The target is an endonuclease from Methylorubrum, possibly a single domain of it: MICAVYLLAHKRDGTLYLGVTKDLSRRIWEHKTKAAPGFSARYAVDRLVWYEVYDRIDEAIAPEKALKKWRRAWKVALIEAMNPDWSDLYERLNA

The starting binder is a nanobody (VHH): QVQLQESGGGLVQAGDSLRLSCAASGRTLAISIMGWFRQAPGKEREFVAGIHWIGGSTHYADFVKGRFTISRDNVKNTVYLQMNSLKPEDTAVYYCAAKLYGVRGSVTEGYAYWGQGTQVTVSS

Structure prediction before any mutation:
């Protein structure tokens, strides 16, 4: 299991969703299958474009709150530093 | 590409302090965690301390016991290791390392970029 703060996108440079989870693979699967109700399901935001790993979930709270306050342009720069093609990183989680 | 350059090592006496610095350049926005490791002759390299780039969470090996403090300067893309109350057993080459976002493993694993190391020698 991977504790993570993560960003989903609908498409390249599209709508972003920020989340935090104890189990990244399961949580992204829930977004993709719409088993996770809310914003991501309503707007089909299910492409994993960025994430950061933590040992414990309580360590992810401060960075998640910090990222909520970031300007969109800064989040886009963060995504493009890791994932310039905005490819879906979900398959890499299971490799 | 990430380039790391350590500085601040040297010879000191037991009980002294040193501050190590590690300057990062290149694709610094891709850095998830900066860490310090050390390796004494004949021993395996071991994790000393790490700091997450976003949020600033810190992690320390048990042997540190509050003697060392890791910190960062986001403007300079630099991390520091403040080492207080140094002991002869702290003698080692100290390495700065960087882990990129998305690399699996604990805070002690998956570091892809490494500095050349700086020698710290603590005499009794």

The site combines a target strand, W50 to V53, with adjoining loops and helices. It offers a hydrophobic surface that includes P63, L67, W70, L78 and M82, alongside acidic E52. At the start, binder I54 in CDR2 and Y101 in CDR3 cover this surface, while binder R27, S32, G102 and R104 supply hydrogen bonds.

Numbering is sequential along each chain and follows no antibody scheme. Every substitution is made in the parent, meaning the best binder so far. All structures and effects here are computational predictions, assessed at the interface, and none is measured.

When L to T at position 29 and Y to M at position 101 are introduced into the starting design, predicted binding is essentially unchanged. Binder T29, like the leucine, only grazes the target. M101 keeps the tyrosine's contacts with target W50, L78 and M82 and trades E52 for A81, suggesting that a flexible hydrophobic chain can stand in for the ring. The parent stays as it is.

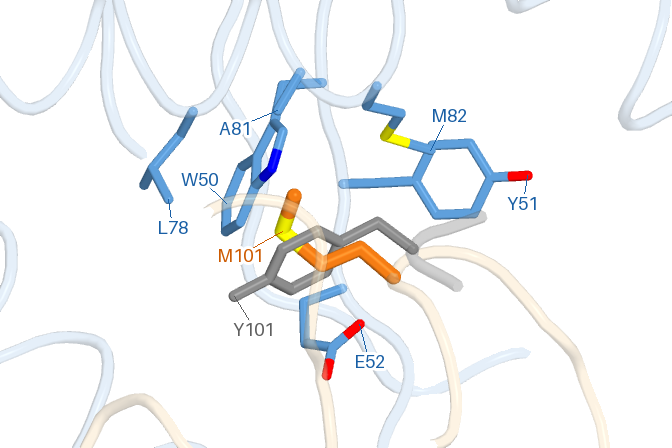
Y to M at position 101, with the old side chain gray, the new one orange, and target residues including W50, L78 and M82 blue. The close-ups each come from a single predicted structure, whose polar contacts are dashed; the text goes by what most predictions agree on, which may be fewer bonds.

Carrying R to M at position 27 and S to K at position 32, the binder is expected to attach less firmly. In the parent, R27 hydrogen-bonds to the backbone of target A81, and S32 to target E52. Methionine cannot replace the first bond, and lysine may be too long for the second despite its complementary charge. The mutant cannot be placed reliably, so both explanations are tentative.

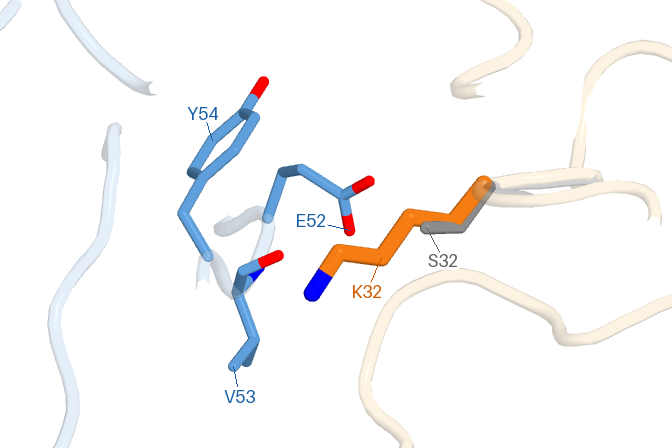
S to K at position 32, laid onto the parent's pose beside target E52, V53 and Y54.

The pairing of H to R at position 52 with Y to H at position 101 boosts predicted affinity. Binder R52 lies against target Y54, as the histidine does in the parent. H101 stays against target W50 and L78, gives up M82 and gains a hydrogen bond to E52, while binder G102 loses its backbone bond to target Y51. A small polar ring may suit this boundary between hydrophobic and acidic surface, though either substitution could account for the gain. Both are carried forward.

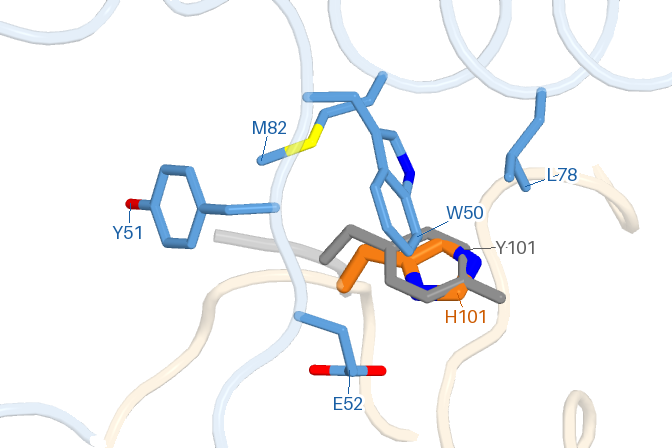
Y to H at position 101, with target W50, Y51, E52, L78 and M82.

When L to D at position 29 and I to F at position 54 enter the new parent, modelled binding is greatly weakened. The parent's L29 rests on target A77, and its I54 nestles among target W50, P63, L67, W70 and L78. No dependable arrangement emerges for the mutant. A rigid phenyl ring may overfill that hollow, and aspartate may be poorly accommodated next to a nonpolar residue.

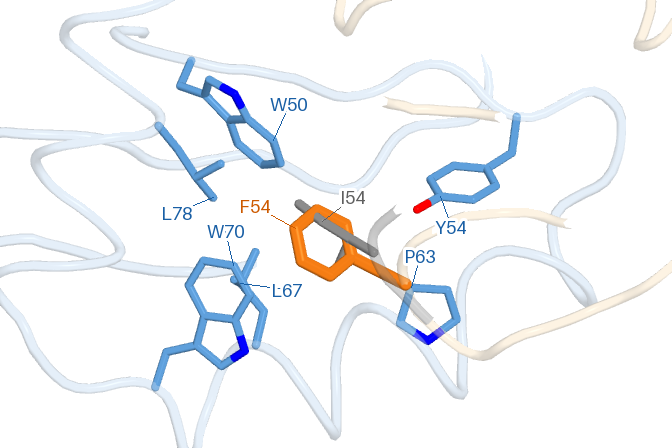
I to F at position 54, among target W50, Y54, P63, L67, W70 and L78.

With L to Y at position 29 and G to T at position 102, the binder is predicted to hold far less firmly. The substitutions affect the leucine touching target A77 and the glycine whose backbone now hydrogen-bonds to target E52. Branched threonine might distort CDR3, or tyrosine might crowd the target helix, but the mutant's position is too uncertain to tell.

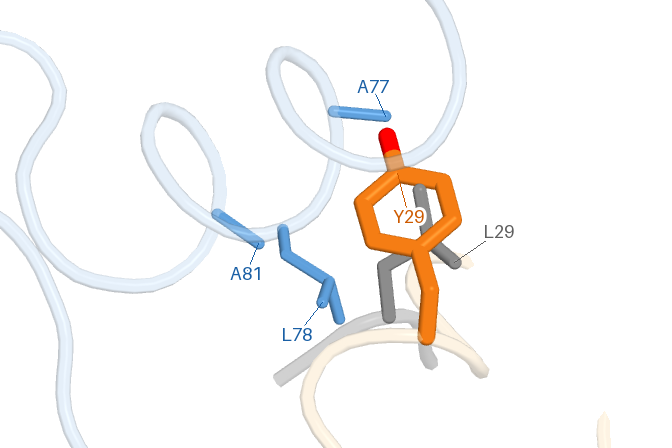
L to Y at position 29, near target A77, L78 and A81.

Substituting V to Y at position 103 and G to Y at position 105 severely compromises computed affinity. Binder V103 and G105 merely brush target V53 and D55, respectively, and the mutant has no trustworthy placement, so contacts do not explain the loss. The added rings may disturb the shape of CDR3.

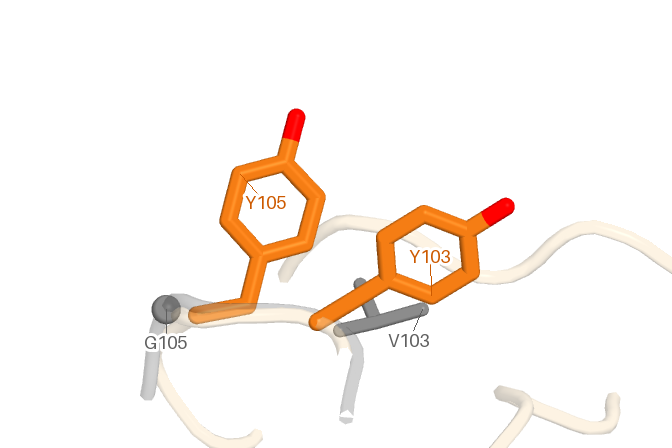
V to Y at position 103 and G to Y at position 105, with no target residue close enough to draw.

When the parent takes R to P at position 52 and G to A at position 55, predicted binding falls sharply. Binder R52 normally leans on target Y54, while G55 skims target A62 and P63. Proline removes the long side chain and constrains the backbone, and alanine adds a methyl group close to a target helix. Either could unsettle CDR2, although the modelled complex is too doubtful to show how.

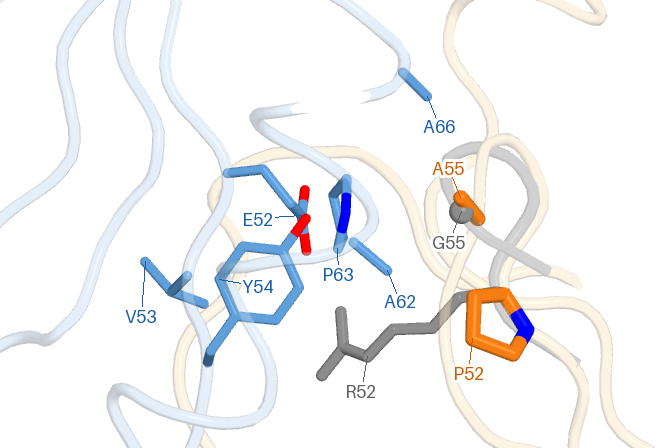
R to P at position 52 and G to A at position 55, with target residues including Y54, A62 and P63.

Carrying S to G at both positions 32 and 57, the binder is expected to attach more firmly. Position 32 gives up its hydrogen bond to target E52 and retains only a faint contact, while position 57 has no persistent target contact before or after. The contacts therefore do not account for the gain. Glycine at either position may let the loops settle more comfortably. This mutant becomes the parent.

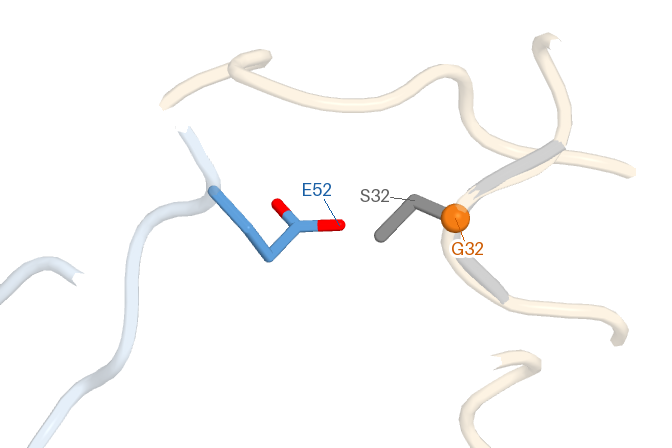
S to G at position 32, beside target E52.

The combination of L to I at position 29 and G to D at position 102 lowers predicted affinity. Binder I29 keeps target A77 and adds L78. D102 exchanges the glycine's backbone bond to target E52 for contact with Y51 and M82 and a salt bridge to R92. Binder R52 also gains salt bridges to target E52 and E59, and binder H101 a backbone bond to target V53. These additions do not explain the decline; the cost of stripping water from charged groups, or of rearranging the loop, may outweigh them.

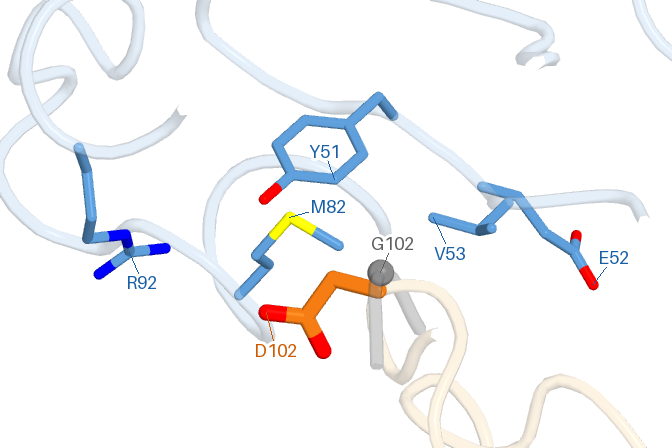
G to D at position 102, with target Y51, E52, V53, M82 and R92.

When R to L at position 52 is introduced alone, modelled binding is much weaker. Leucine still meets target Y54, but arginine's hydrogen bond to the backbone of target V53 disappears. Because this substitution is isolated, it is good evidence that hydrophobic contact is insufficient here. Arginine's reach, hydrogen-bond donors and positive charge probably suit a stretch of exposed backbone flanked by acidic residues.

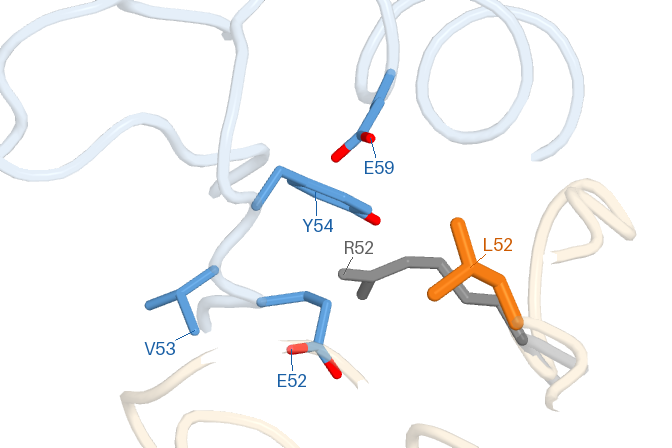
R to L at position 52, with target E52, V53, Y54 and E59.

With G to F at position 102 and R to L at position 104, the binder is predicted to attach about as firmly as the parent. F102 spreads over target W50, Y51, M82, N83 and L89, and its backbone bond shifts from E52 to Y51. L104 keeps target I2 but loses arginine's bond to the L93 backbone. Elsewhere, binder A30 reaches target M82, binder H59 reaches target E59, and target E52 gains a salt bridge to binder R52 while losing its packing with H101. Gains and losses may cancel, and neither substitution is kept.

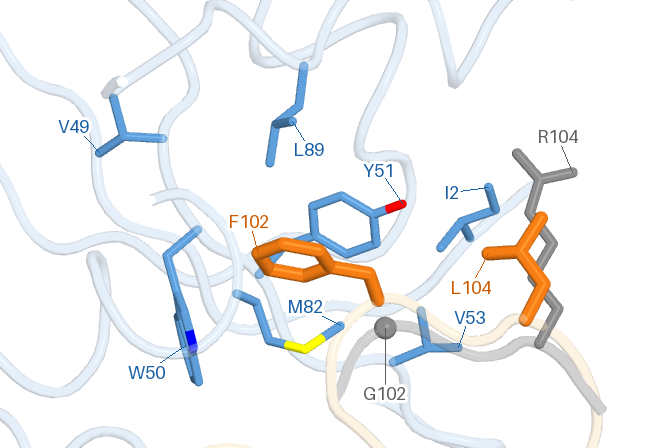
G to F at position 102 and R to L at position 104, with target residues including I2, W50, Y51, M82 and L89.

Substituting G to R at position 105 and S to R at position 106 leaves computed affinity about the same. Both positions remain at the fringe of target D55, and neither arginine forms a salt bridge with it. Binder R52 gains a salt bridge to target E52, and binder R104 settles against target L93, without evident benefit. The new charges probably remain largely in solvent. The parent is retained.

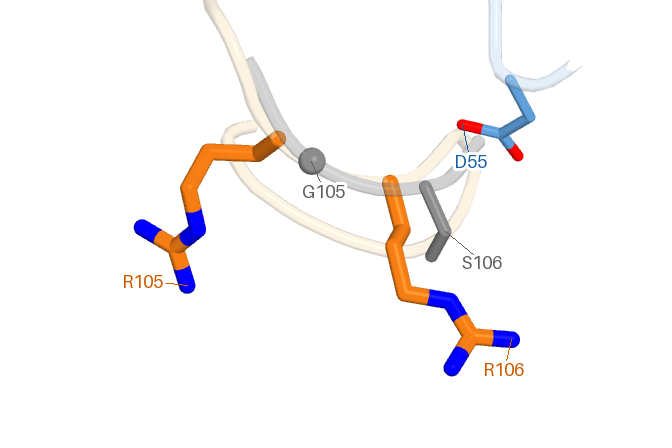
G to R at position 105 and S to R at position 106, near target D55.

When G to N at position 55 is the only substitution, predicted binding is greatly weakened. The glycine lightly touches target A62, P63 and A66, whereas asparagine presses against P63. Meanwhile, neighbouring binder I54 loses target L67, W70 and L78. The added side chain appears to lever I54 out of its hydrophobic seat. A new salt bridge from binder R52 to target E52 and a backbone bond from binder G102 to target Y51 do not compensate.

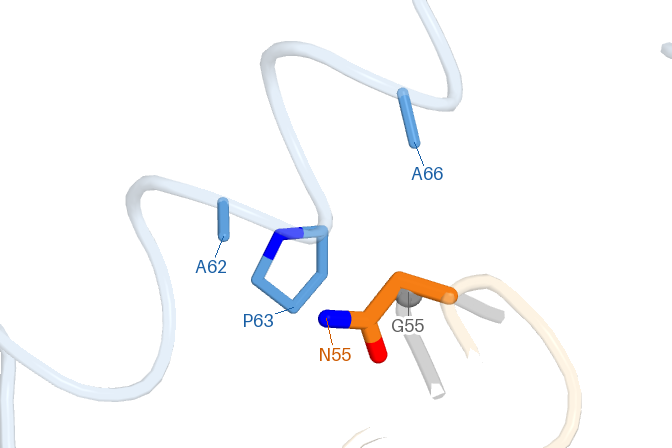
G to N at position 55, beside target A62, P63 and A66.

Carrying R to L at position 27 and G to D at position 32, the binder is expected to attach far less firmly. Leucine cannot reproduce arginine's hydrogen bond to the target A81 backbone, and aspartate would bring a negative charge near target E52. Both are plausible liabilities, but the substitutions come together and the mutant's binding geometry is unresolved.

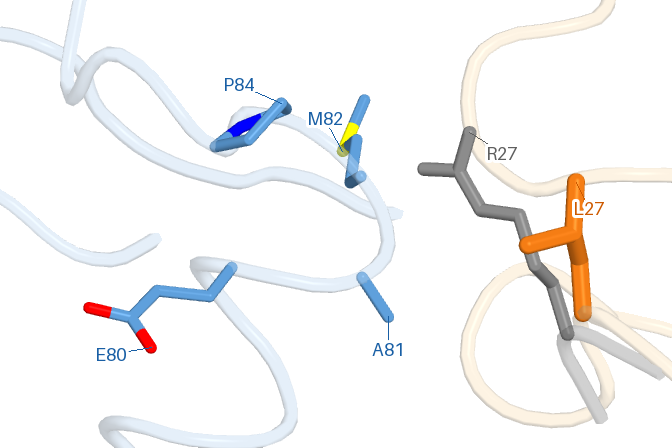
R to L at position 27, laid onto the parent's pose near target E80, A81, M82 and P84.

The substitution of W to M at position 53 raises predicted affinity. Neither residue makes lasting contact with the target, so the contacts offer no direct explanation. The position lies between binder R52 and I54, and a smaller, more flexible side chain may help those neighbours seat themselves. M53 is carried into the new parent.

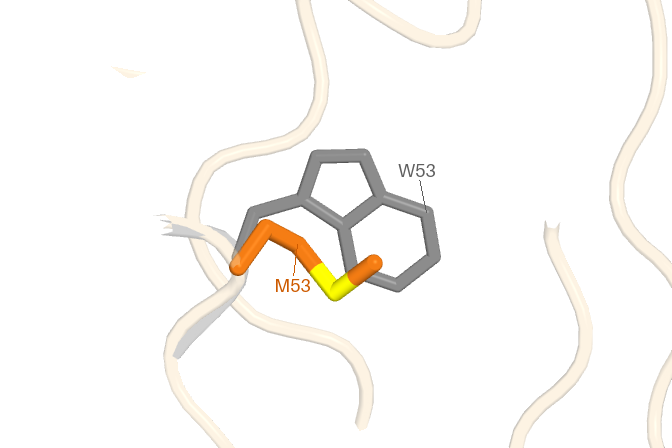
W to M at position 53, with no target residue near enough to show.

When L to W at position 29 and G to A at position 55 are added to this parent, modelled binding drops steeply. Tryptophan greatly enlarges the residue resting on target A77, and alanine adds bulk beside target A62, P63 and A66. The mutant cannot be positioned with confidence. Crowding at position 55 would agree with the asparagine result, although tryptophan may also contribute.

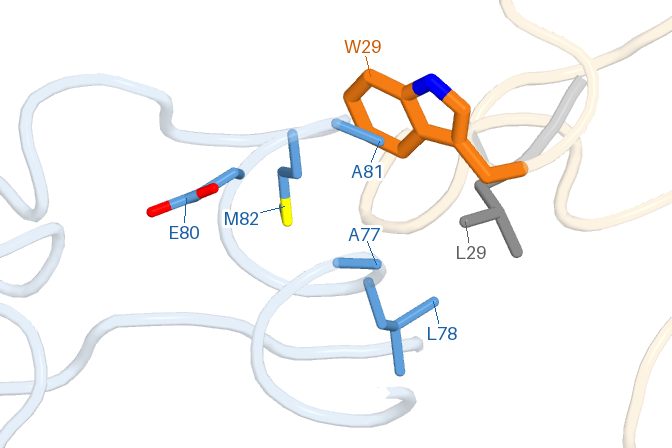
L to W at position 29, laid onto the parent's pose by target A77, L78, E80, A81 and M82.

With R to N at position 52 and G to I at position 55, the binder is predicted to hold much less firmly. Asparagine is polar but may be too short to reach the target V53 backbone as arginine does, while isoleucine puts a branched group into the narrow space by target P63. With no reliable model of this complex, these remain inferences from the parent.

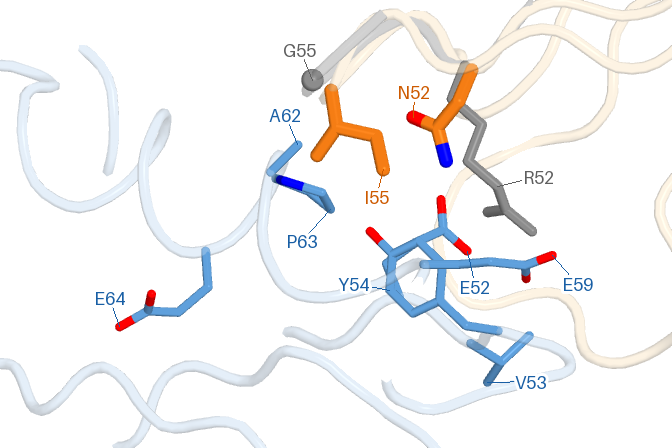
R to N at position 52 and G to I at position 55, laid onto the parent's pose with target residues including V53, Y54, A62 and P63.

The best design overall carries S to G at positions 32 and 57, H to R at position 52, W to M at position 53 and Y to H at position 101. It is predicted to bind far better than the start, and its interface is modelled with confidence.

Its sequence is: QVQLQESGGGLVQAGDSLRLSCAASGRTLAIGIMGWFRQAPGKEREFVAGIRMIGGGTHYADFVKGRFTISRDNVKNTVYLQMNSLKPEDTAVYYCAAKLHGVRGSVTEGYAYWGQGTQVTVSS

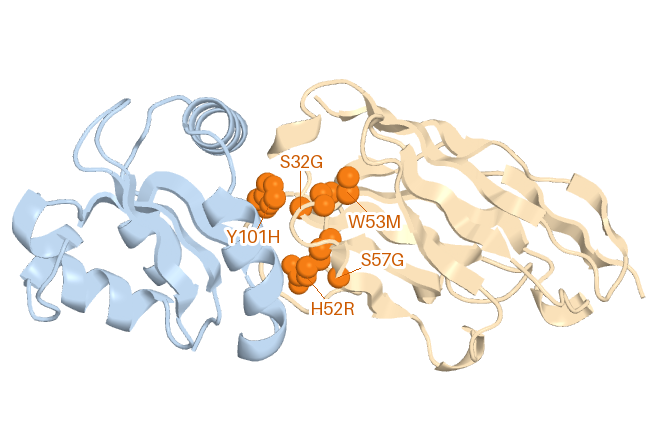
The whole final complex, with the target pale blue, the binder pale orange and the side chains that differ from the start as orange spheres.

The predictions favor a binder built around a close-fitting CDR2. Position 54 suits a branched aliphatic side chain, with isoleucine lodged among target W50, P63, L67, W70 and L78. Position 52 favors arginine, which both lies against target Y54 and bonds to the V53 backbone. Position 55 favors glycine, and position 53 prefers methionine to tryptophan. The preferences at 52, 53 and 55 are the best supported, because each is tested alone.

In CDR3, the favored design uses H101 to cover target W50 and L78 while hydrogen-bonding to E52. Binder G102 also bonds to E52 through its backbone, and binder R104 engages target I2 and the L93 backbone, although F102 with L104 is a comparable alternative. In CDR1, binder R27 bonds to the backbone of target A81, while the modest hydrophobic side chains of L29 and A30 meet target A77 and A81. Glycines at binder positions 32 and 57 are favored as a pair.

The predictions argue most clearly against adding a side chain at binder position 55 or giving up arginine at 52. More tentatively, since the evidence comes from paired substitutions, they disfavor hydrophobic replacements at 27, charge at 32, aspartate or large rings at 29, phenylalanine at 54, threonine or aspartate at 102, and tyrosines at 103 and 105. Extra salt bridges do not reliably improve predicted binding, and preserving the fit of the loops appears to matter more.